Minibinder design against a DUF6362 domain-containing protein

The site on this DUF6362 domain-containing protein from Rhodobacterales posed a mixed chemical problem. Its helices and loops presented methionines, prolines and aromatic rings, interspersed with polar and charged groups, so a binder had to cover greasy surface without leaving those groups buried and unpaired. All structures and binding effects described here were computed, and none was measured.

Target sequence: MADNWTRAMVADRLDLAADVMRAMPPVRPQGYVSAWPEYLSTFADQVGQEPRMKKPLPSPRMITQADEAMLWLRWVDKDIGQILWARANRKPWKRITWHHGISRATANRRHDYGLAVIVWKLNGRTVPRKRSMAYVIGQTV

Starting design, an 85-residue minibinder with four helices: SDDDLDEEERYDLTQLIKAAIYQFMMAKFEEFGDDDLDEDEIADILEDLFDQNPELKELADRAKSREELIKIGMNFYEFLKIFGQ

Modelled complex:
């Protein structure tokens, strides 16, 4: 029935999405020729090549997973989704707290809550309106 | 060699075309910042991408309708407006 998603799995997929966005071939601004047709033609040859930093070359499956994870960010409040995406892009907490005007403790709580809300929805559950963030987080792994 | 793409391969191509649209939109978003682009402007941006990349245009036309590609661009533009800061 429902999947068995955890907060760590959701965070990993958001990290993957951010990494995929940085790994995509650039679109050439001028000219007839670009990297995209060549990238597509060498698609099979890219399987099994791993950068030392574990940055994936975009595959269709990875692009699909990235696209899905980016859609999850729309399931949470905008400011919470911004915190999730910032962490997926490895922004330090100091910059996140400054940008949002909140404490480190508040930012961490909102981040954990955002992951938990996504977990609830992926596991086929409805997030209760009258429960605390701590309750929602605590009902996930 | 083979027939054209089977359904799985066509879906995979669609994802790669989507990623190309995403990369182009990211470059354009840096140019415009938080401007409020409408559907016609997104369509014009995508036409620029395909005019600059005729081989990509041919592949994209095999993957999705023009209306579907514009929707992909609009959805990603909205993502960038909210999260691309």
């Amino acid at each position: 029935m429902a999947d068995n998603w955890t907060r760590a799995m959701v965070a990993d997929r958001l990290d993957l999405a951010a990494d995929v966005m940085r790994a995509m071939p650039p679109v050439r601004p001028q000219g007839y020729v670009s990297a995209w047709p060549e990238y597509l033609s060498t698609f099979a040859d890219q399987v099994g090549q791993e950068p030392r930093m574990k940055k994936p070359l975009p595959s269709p499956r990875m692009i699909t997973q990235a696209d899905e994870a980016m859609l999850w960010l729309r399931w949470v409040d905008k400011d919470i989704g911004q915190i999730l995406w910032a962490r997926a892009n490895r922004k330090p907490w100091k910059r996140i707290t400054w940008h949002h005007g909140i404490s480190r403790a508040t930012a961490n709580r909102r981040h954990d809550y955002g992951l938990a809300v996504i977990v609830w929805k992926l596991n086929g559950r409805t997030v209760p309106r009258k429960r605390s963030m701590a309750y929602v987080i605590g009902q996930t792994v | 060699s083979d027939d054209d793409l089977d359904e799985e391969e066509r879906y995979d191509l669609t994802q790669l075309i989507k990623a190309a649209i995403y990369q182009f939109m990211m470059a354009k978003f840096e140019e415009f910042g938080d401007d409020d682009l409408d559907e016609d402007e997104i369509a014009d941006i995508l036409e620029d991408l395909f005019d600059q990349n005729p081989e990509l245009k041919e592949l994209a036309d095999r993957a999705k309708s023009r209306e579907e590609l514009i929707k992909i661009g609009m959805n990603f533009y909205e993502f960038l407006k909210i999260f691309g800061q």

Each step was made on the parent sequence, meaning the best design up to that point, and was compared with it. All mutations were in the binder.

Step 1. L16D replaced a leucine in helix 1 that packed against target L40 and P60. The variant ranked worse, and the parent sequence stayed. The aspartate lost those contacts and touched target W36 instead. A short, charged side chain was probably a poor substitute for leucine among nonpolar neighbours.

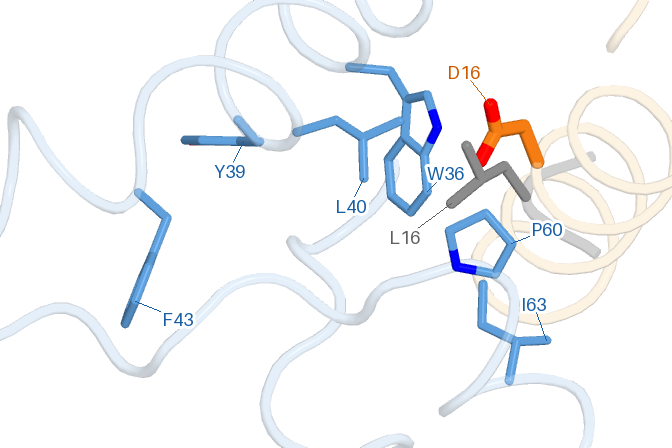
L16D near target W36, L40 and P60, with the old side chain in gray, the new one in orange and target residues in blue, as in all close-ups. Each close-up shows one of several predicted models, with close polar atoms joined by dashes; some don't hold up in repeat predictions, and the text doesn't count them.

Step 2. Y22R changed a helix 1 tyrosine that lay against target M21 and D67 and hydrogen-bonded to the latter. Predicted affinity decreased sharply. The arginine formed a salt bridge with D67 but no longer covered M21, and binder Q23 and L49 lost target V27. The charge pair apparently could not replace a ring that supplied both packing and a hydrogen bond.

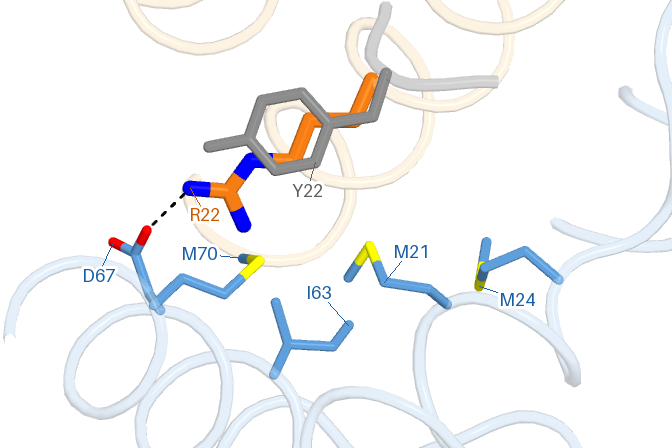
Y22R with target M21, M24 and D67.

Step 3. E55L altered a helix 3 glutamate resting on target P37. The mutation was predicted to be tolerated, with no advantage, and was not kept. The leucine also rested on P37, while binder L56 and L59 gained contact with target L40. This position seemed not to depend on its charge.

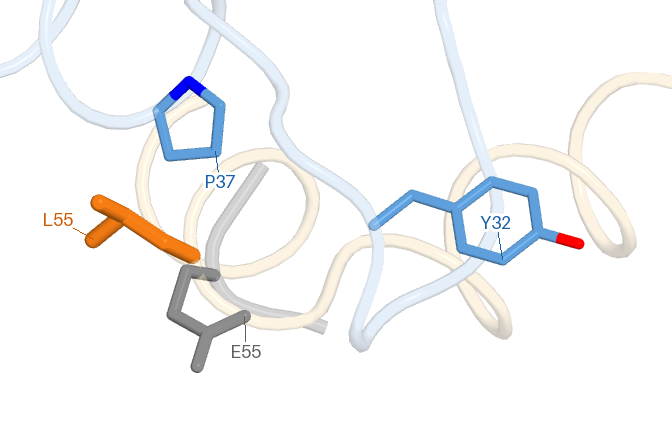
E55L beside target Y32 and P37.

Step 4. Y11T shortened a helix 1 residue that packed on target T64. The design ranked about the same, so the parent sequence stood. The threonine made no steady target contact, and binder L16 picked up target Y39. The tyrosine's contact was probably dispensable.

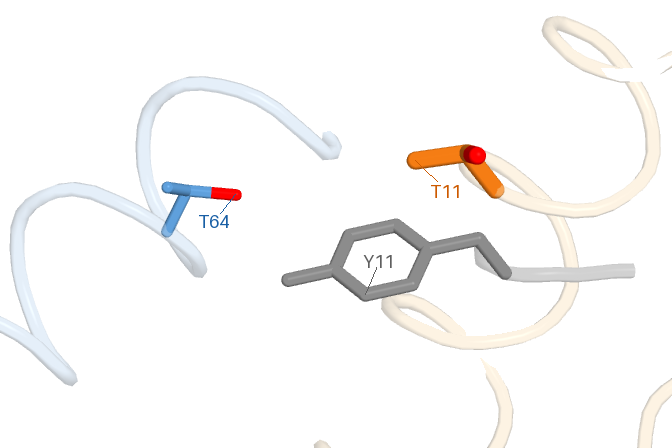
Y11T next to target T64.

Step 5. I82K replaced a helix 4 isoleucine that touched target K78 and hydrogen-bonded through backbone to target Q82. Predicted affinity hardly moved, and the mutation was dropped. The lysine preserved both interactions. Its methylene groups could presumably do the packing while its charge pointed away from K78.

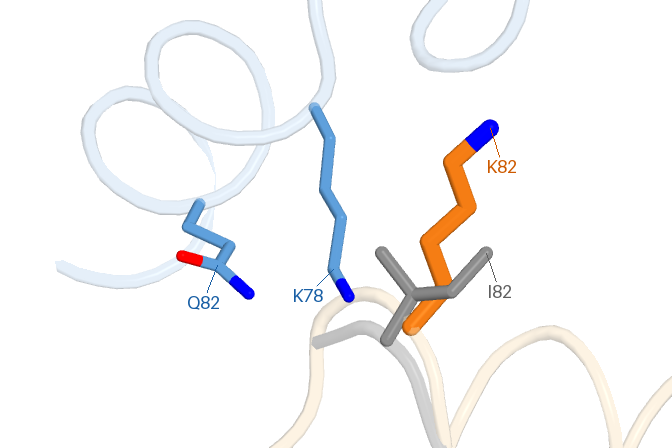
I82K with target K78 and Q82.

Step 6. Y11T and L16I were made together, at the helix 1 positions that touched target T64 and target L40 and P60, respectively. The modelled interaction was about as strong as before, and neither was retained. T11 again lacked a steady partner, while I16 packed on target Y39, L40, F43 and P60, and binder A19 lost target W36. Alongside step 1, this suggested that position 16 needed hydrophobic bulk more than leucine's exact shape.

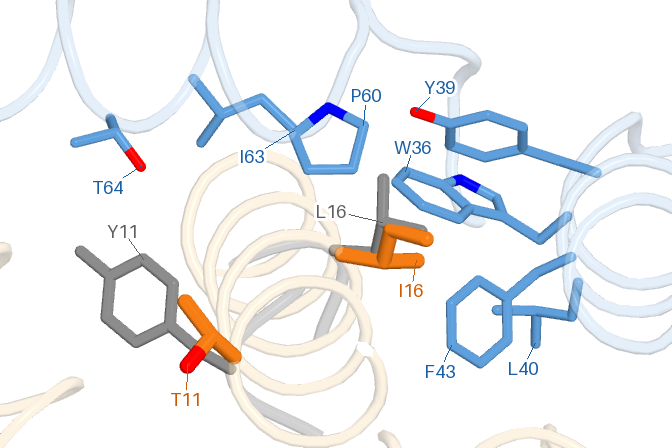
L16I and Y11T with target Y39, L40, F43, P60 and T64.

Step 7. K18Y removed the helix 1 lysine that formed a salt bridge with target D67. The variant was expected to be a much weaker binder and was discarded. It could not be placed reliably on the target, so its contacts were unknown. Losing the charge pair was a plausible cause, although the bulky ring might also have interfered.

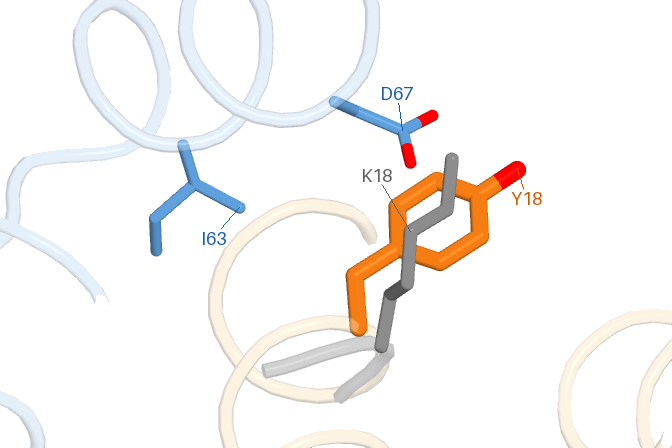
K18Y laid onto the parent sequence's pose, near target I63 and D67.

Step 8. N53V changed a binder loop residue that only grazed target V27, V33 and S34. The ranking was essentially unchanged, and asparagine stayed. The valine merely brushed target W36 and L40, while neighbouring contacts were both gained and lost. The position probably contributed little with either residue.

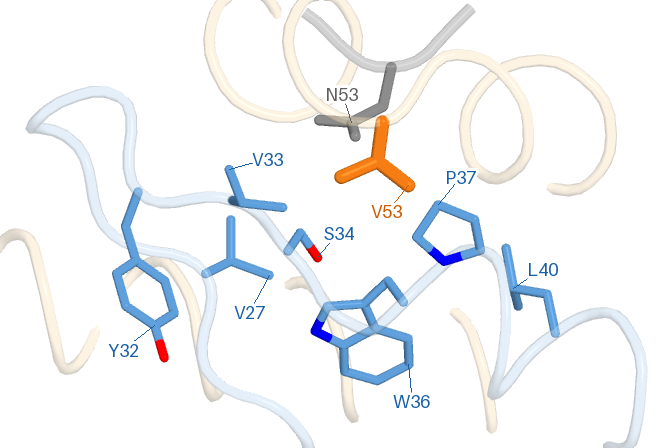
N53V among target V27, S34, W36 and L40.

Step 9. L13T and F79A were combined. Binder L13, in helix 1, had no steady target contact, whereas F79, in helix 4, packed on target M70, L73 and W85. The pair was predicted to be severely damaging and was rejected. No dependable binding arrangement emerged. Removing the ring from its hydrophobic patch was a likely cause, but L13T could also have disturbed the binder's fold.

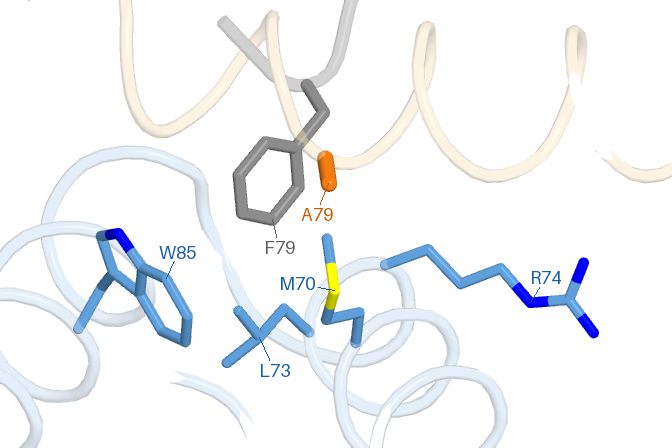
F79A with target M70, L73, R74 and W85.

Step 10. A19E enlarged a helix 1 alanine that sat against target M24, W36 and I63. It ranked level with the parent sequence and was not adopted. The glutamate kept I63 and reached target P58, giving up M24 and W36, while binder L13 and L16 gained target F43. Its flexibility may have let the charge escape the nonpolar surroundings.

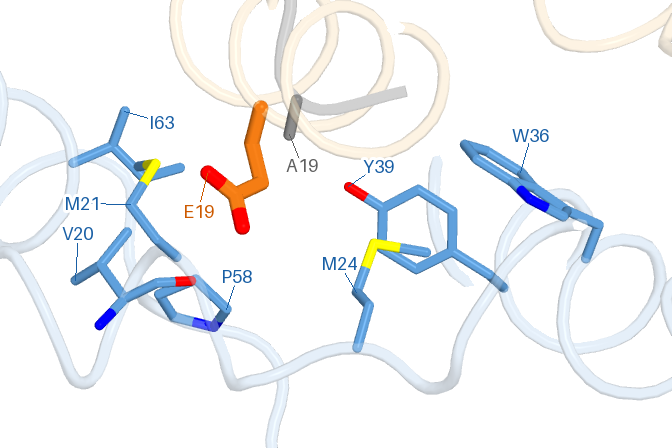
A19E with target M24, W36, P58 and I63.

Step 11. F24Y and A27Q were introduced together in helix 1. Binder F24 packed on target V27, and A27 had no steady partner. Predicted affinity increased, and the double mutant became the parent sequence. Y24 kept the V27 contact, while Q27 packed on V27 and hydrogen-bonded to its backbone. Binder L16, Q23 and L59 also gained target Y39, W36 and L40, respectively. Pairing a loop backbone group offered a plausible explanation, but neither mutation was tested alone.

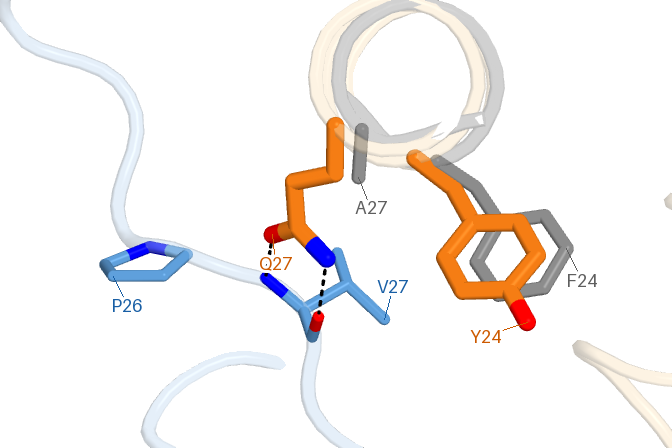
F24Y and A27Q beside target P26 and V27.

Step 12. L16D was tried on the new parent sequence, where the leucine packed on target Y39, L40, F43 and P60. The modelled interaction got weaker, so leucine remained. The aspartate only skimmed target Y39, P60 and I63, and binder A19 and Q23 lost target W36. As in step 1, a carboxylate seemed ill suited to this hydrophobic cluster.

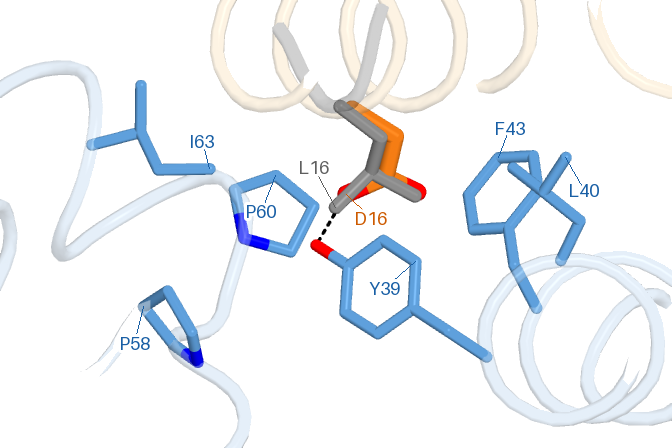
L16D with target Y39, L40, F43 and P60.

Step 13. Q15F replaced a helix 1 glutamine lying on target P60 and I63. This design ranked worse and was set aside. The binder shifted, with the ring settling against target V20, A23, M24, P25, L57, P58 and I63. Binder D12 lost target P60, and L16 lost both L40 and P60. The ring's extensive packing apparently came at the expense of its neighbours.

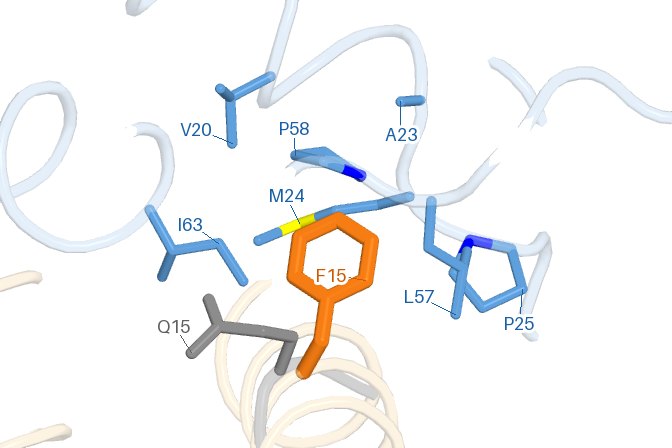
Q15F with target M24, P25, P58 and I63, showing the old binder laid onto the new pose.

Step 14. I45F and F79L were made together. Binder I45, in helix 2, had no steady target contact, and F79 lay on target M70, L73 and W85. A much weaker binder was predicted, and both were rejected. F45 made no steady contact either. L79 kept M70 but traded L73 and W85 for target L71 and R74. Together with step 9, this hinted that the patch needed a large ring, though F45 might have strained the fold and neither step isolated position 79.

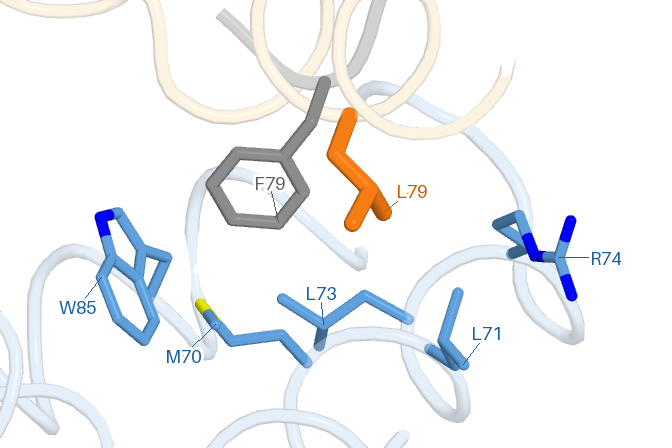
F79L with target M70, L71, L73, R74 and W85.

Step 15. Q15E put a negative charge on the helix 1 position that touched target P60 and I63. The mutation was predicted to be advantageous and was carried into the parent sequence. The glutamate kept both contacts and added hydrogen bonds to the side chain and backbone of target T64. These probably outweighed repulsion from nearby target D67. Unlike phenylalanine, glutamate matched glutamine's size, which may have preserved the fit.

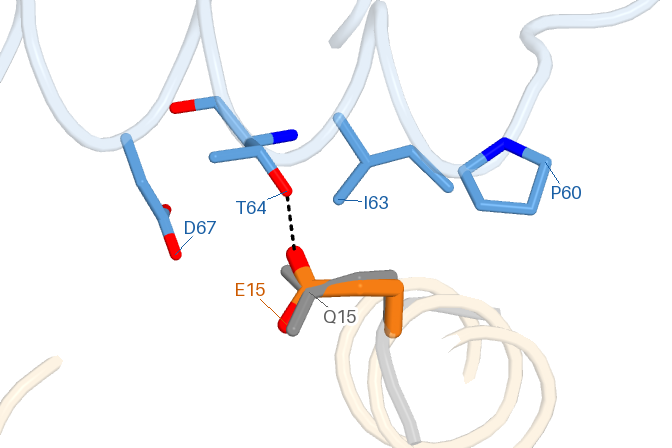
Q15E with target P60, I63, T64 and D67.

Step 16. N53L revisited the loop asparagine, now in faint contact with target V27 and S34. Predicted affinity stayed about the same, and the mutation was not kept. The leucine packed on target V27 and W36, and binder F76 gained target M70. The contacts did not explain why this extra packing brought no benefit.

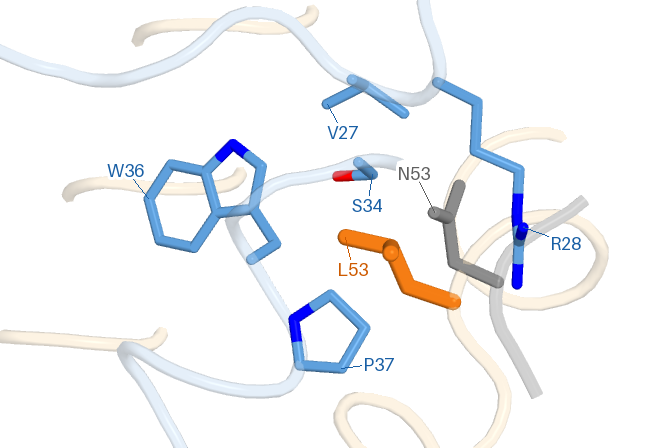
N53L with target V27, S34 and W36.

Step 17. Y22T shortened the helix 1 tyrosine that covered target M21 and hydrogen-bonded to target D67. The variant ranked far worse and was discarded. The threonine still touched M21 but lost D67, and binder L16 lost target P60. Arginine had kept only the D67 interaction and threonine only M21, which suggested that tyrosine's value lay in serving both.

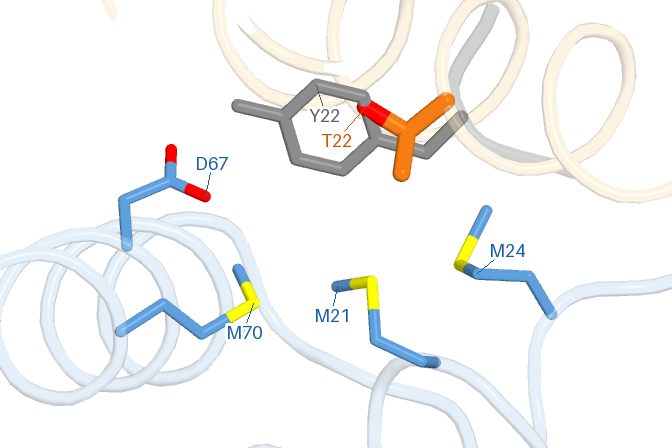
Y22T with target M21, M24 and D67.

The best design overall came from step 15 and carried Q15E, F24Y and A27Q. It ranked better than the starting design, and its interface was predicted with confidence.

Final sequence: SDDDLDEEERYDLTELIKAAIYQYMMQKFEEFGDDDLDEDEIADILEDLFDQNPELKELADRAKSREELIKIGMNFYEFLKIFGQ

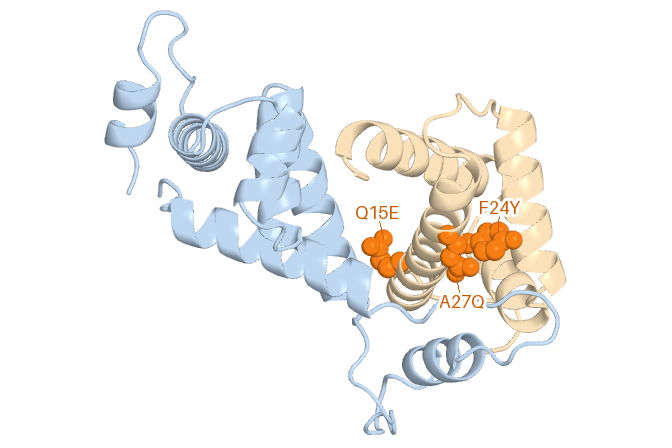
The final complex, with the target in pale blue, the binder in pale orange and side chains that differ from the start as orange spheres.

The predictions favored a binder whose helix 1 combined hydrophobic packing with well-placed polar groups. They pointed to lysine at position 18 and tyrosine at 22, both engaging target D67, with the ring also covering target M21. Position 16 suited leucine or isoleucine against target Y39, L40, F43 and P60, and position 15 suited a glutamate bonding to target T64. Tyrosine at 24 and glutamine at 27 were favored as a pair beside target V27. On helix 4, phenylalanine at 79 appeared worth keeping against target M70, L73 and W85, although that evidence came only from double mutants. Binder F76 and F83 also packed on the target but were never varied.

The predictions argued against aspartate at 16, a bulky ring at 15 or 18, arginine or threonine at 22 and, less certainly, a smaller side chain at 79. Binder positions 11, 19, 53, 55 and 82 accepted the substitutions tried without gain, and extra hydrophobic contact alone was no guarantee of higher predicted affinity.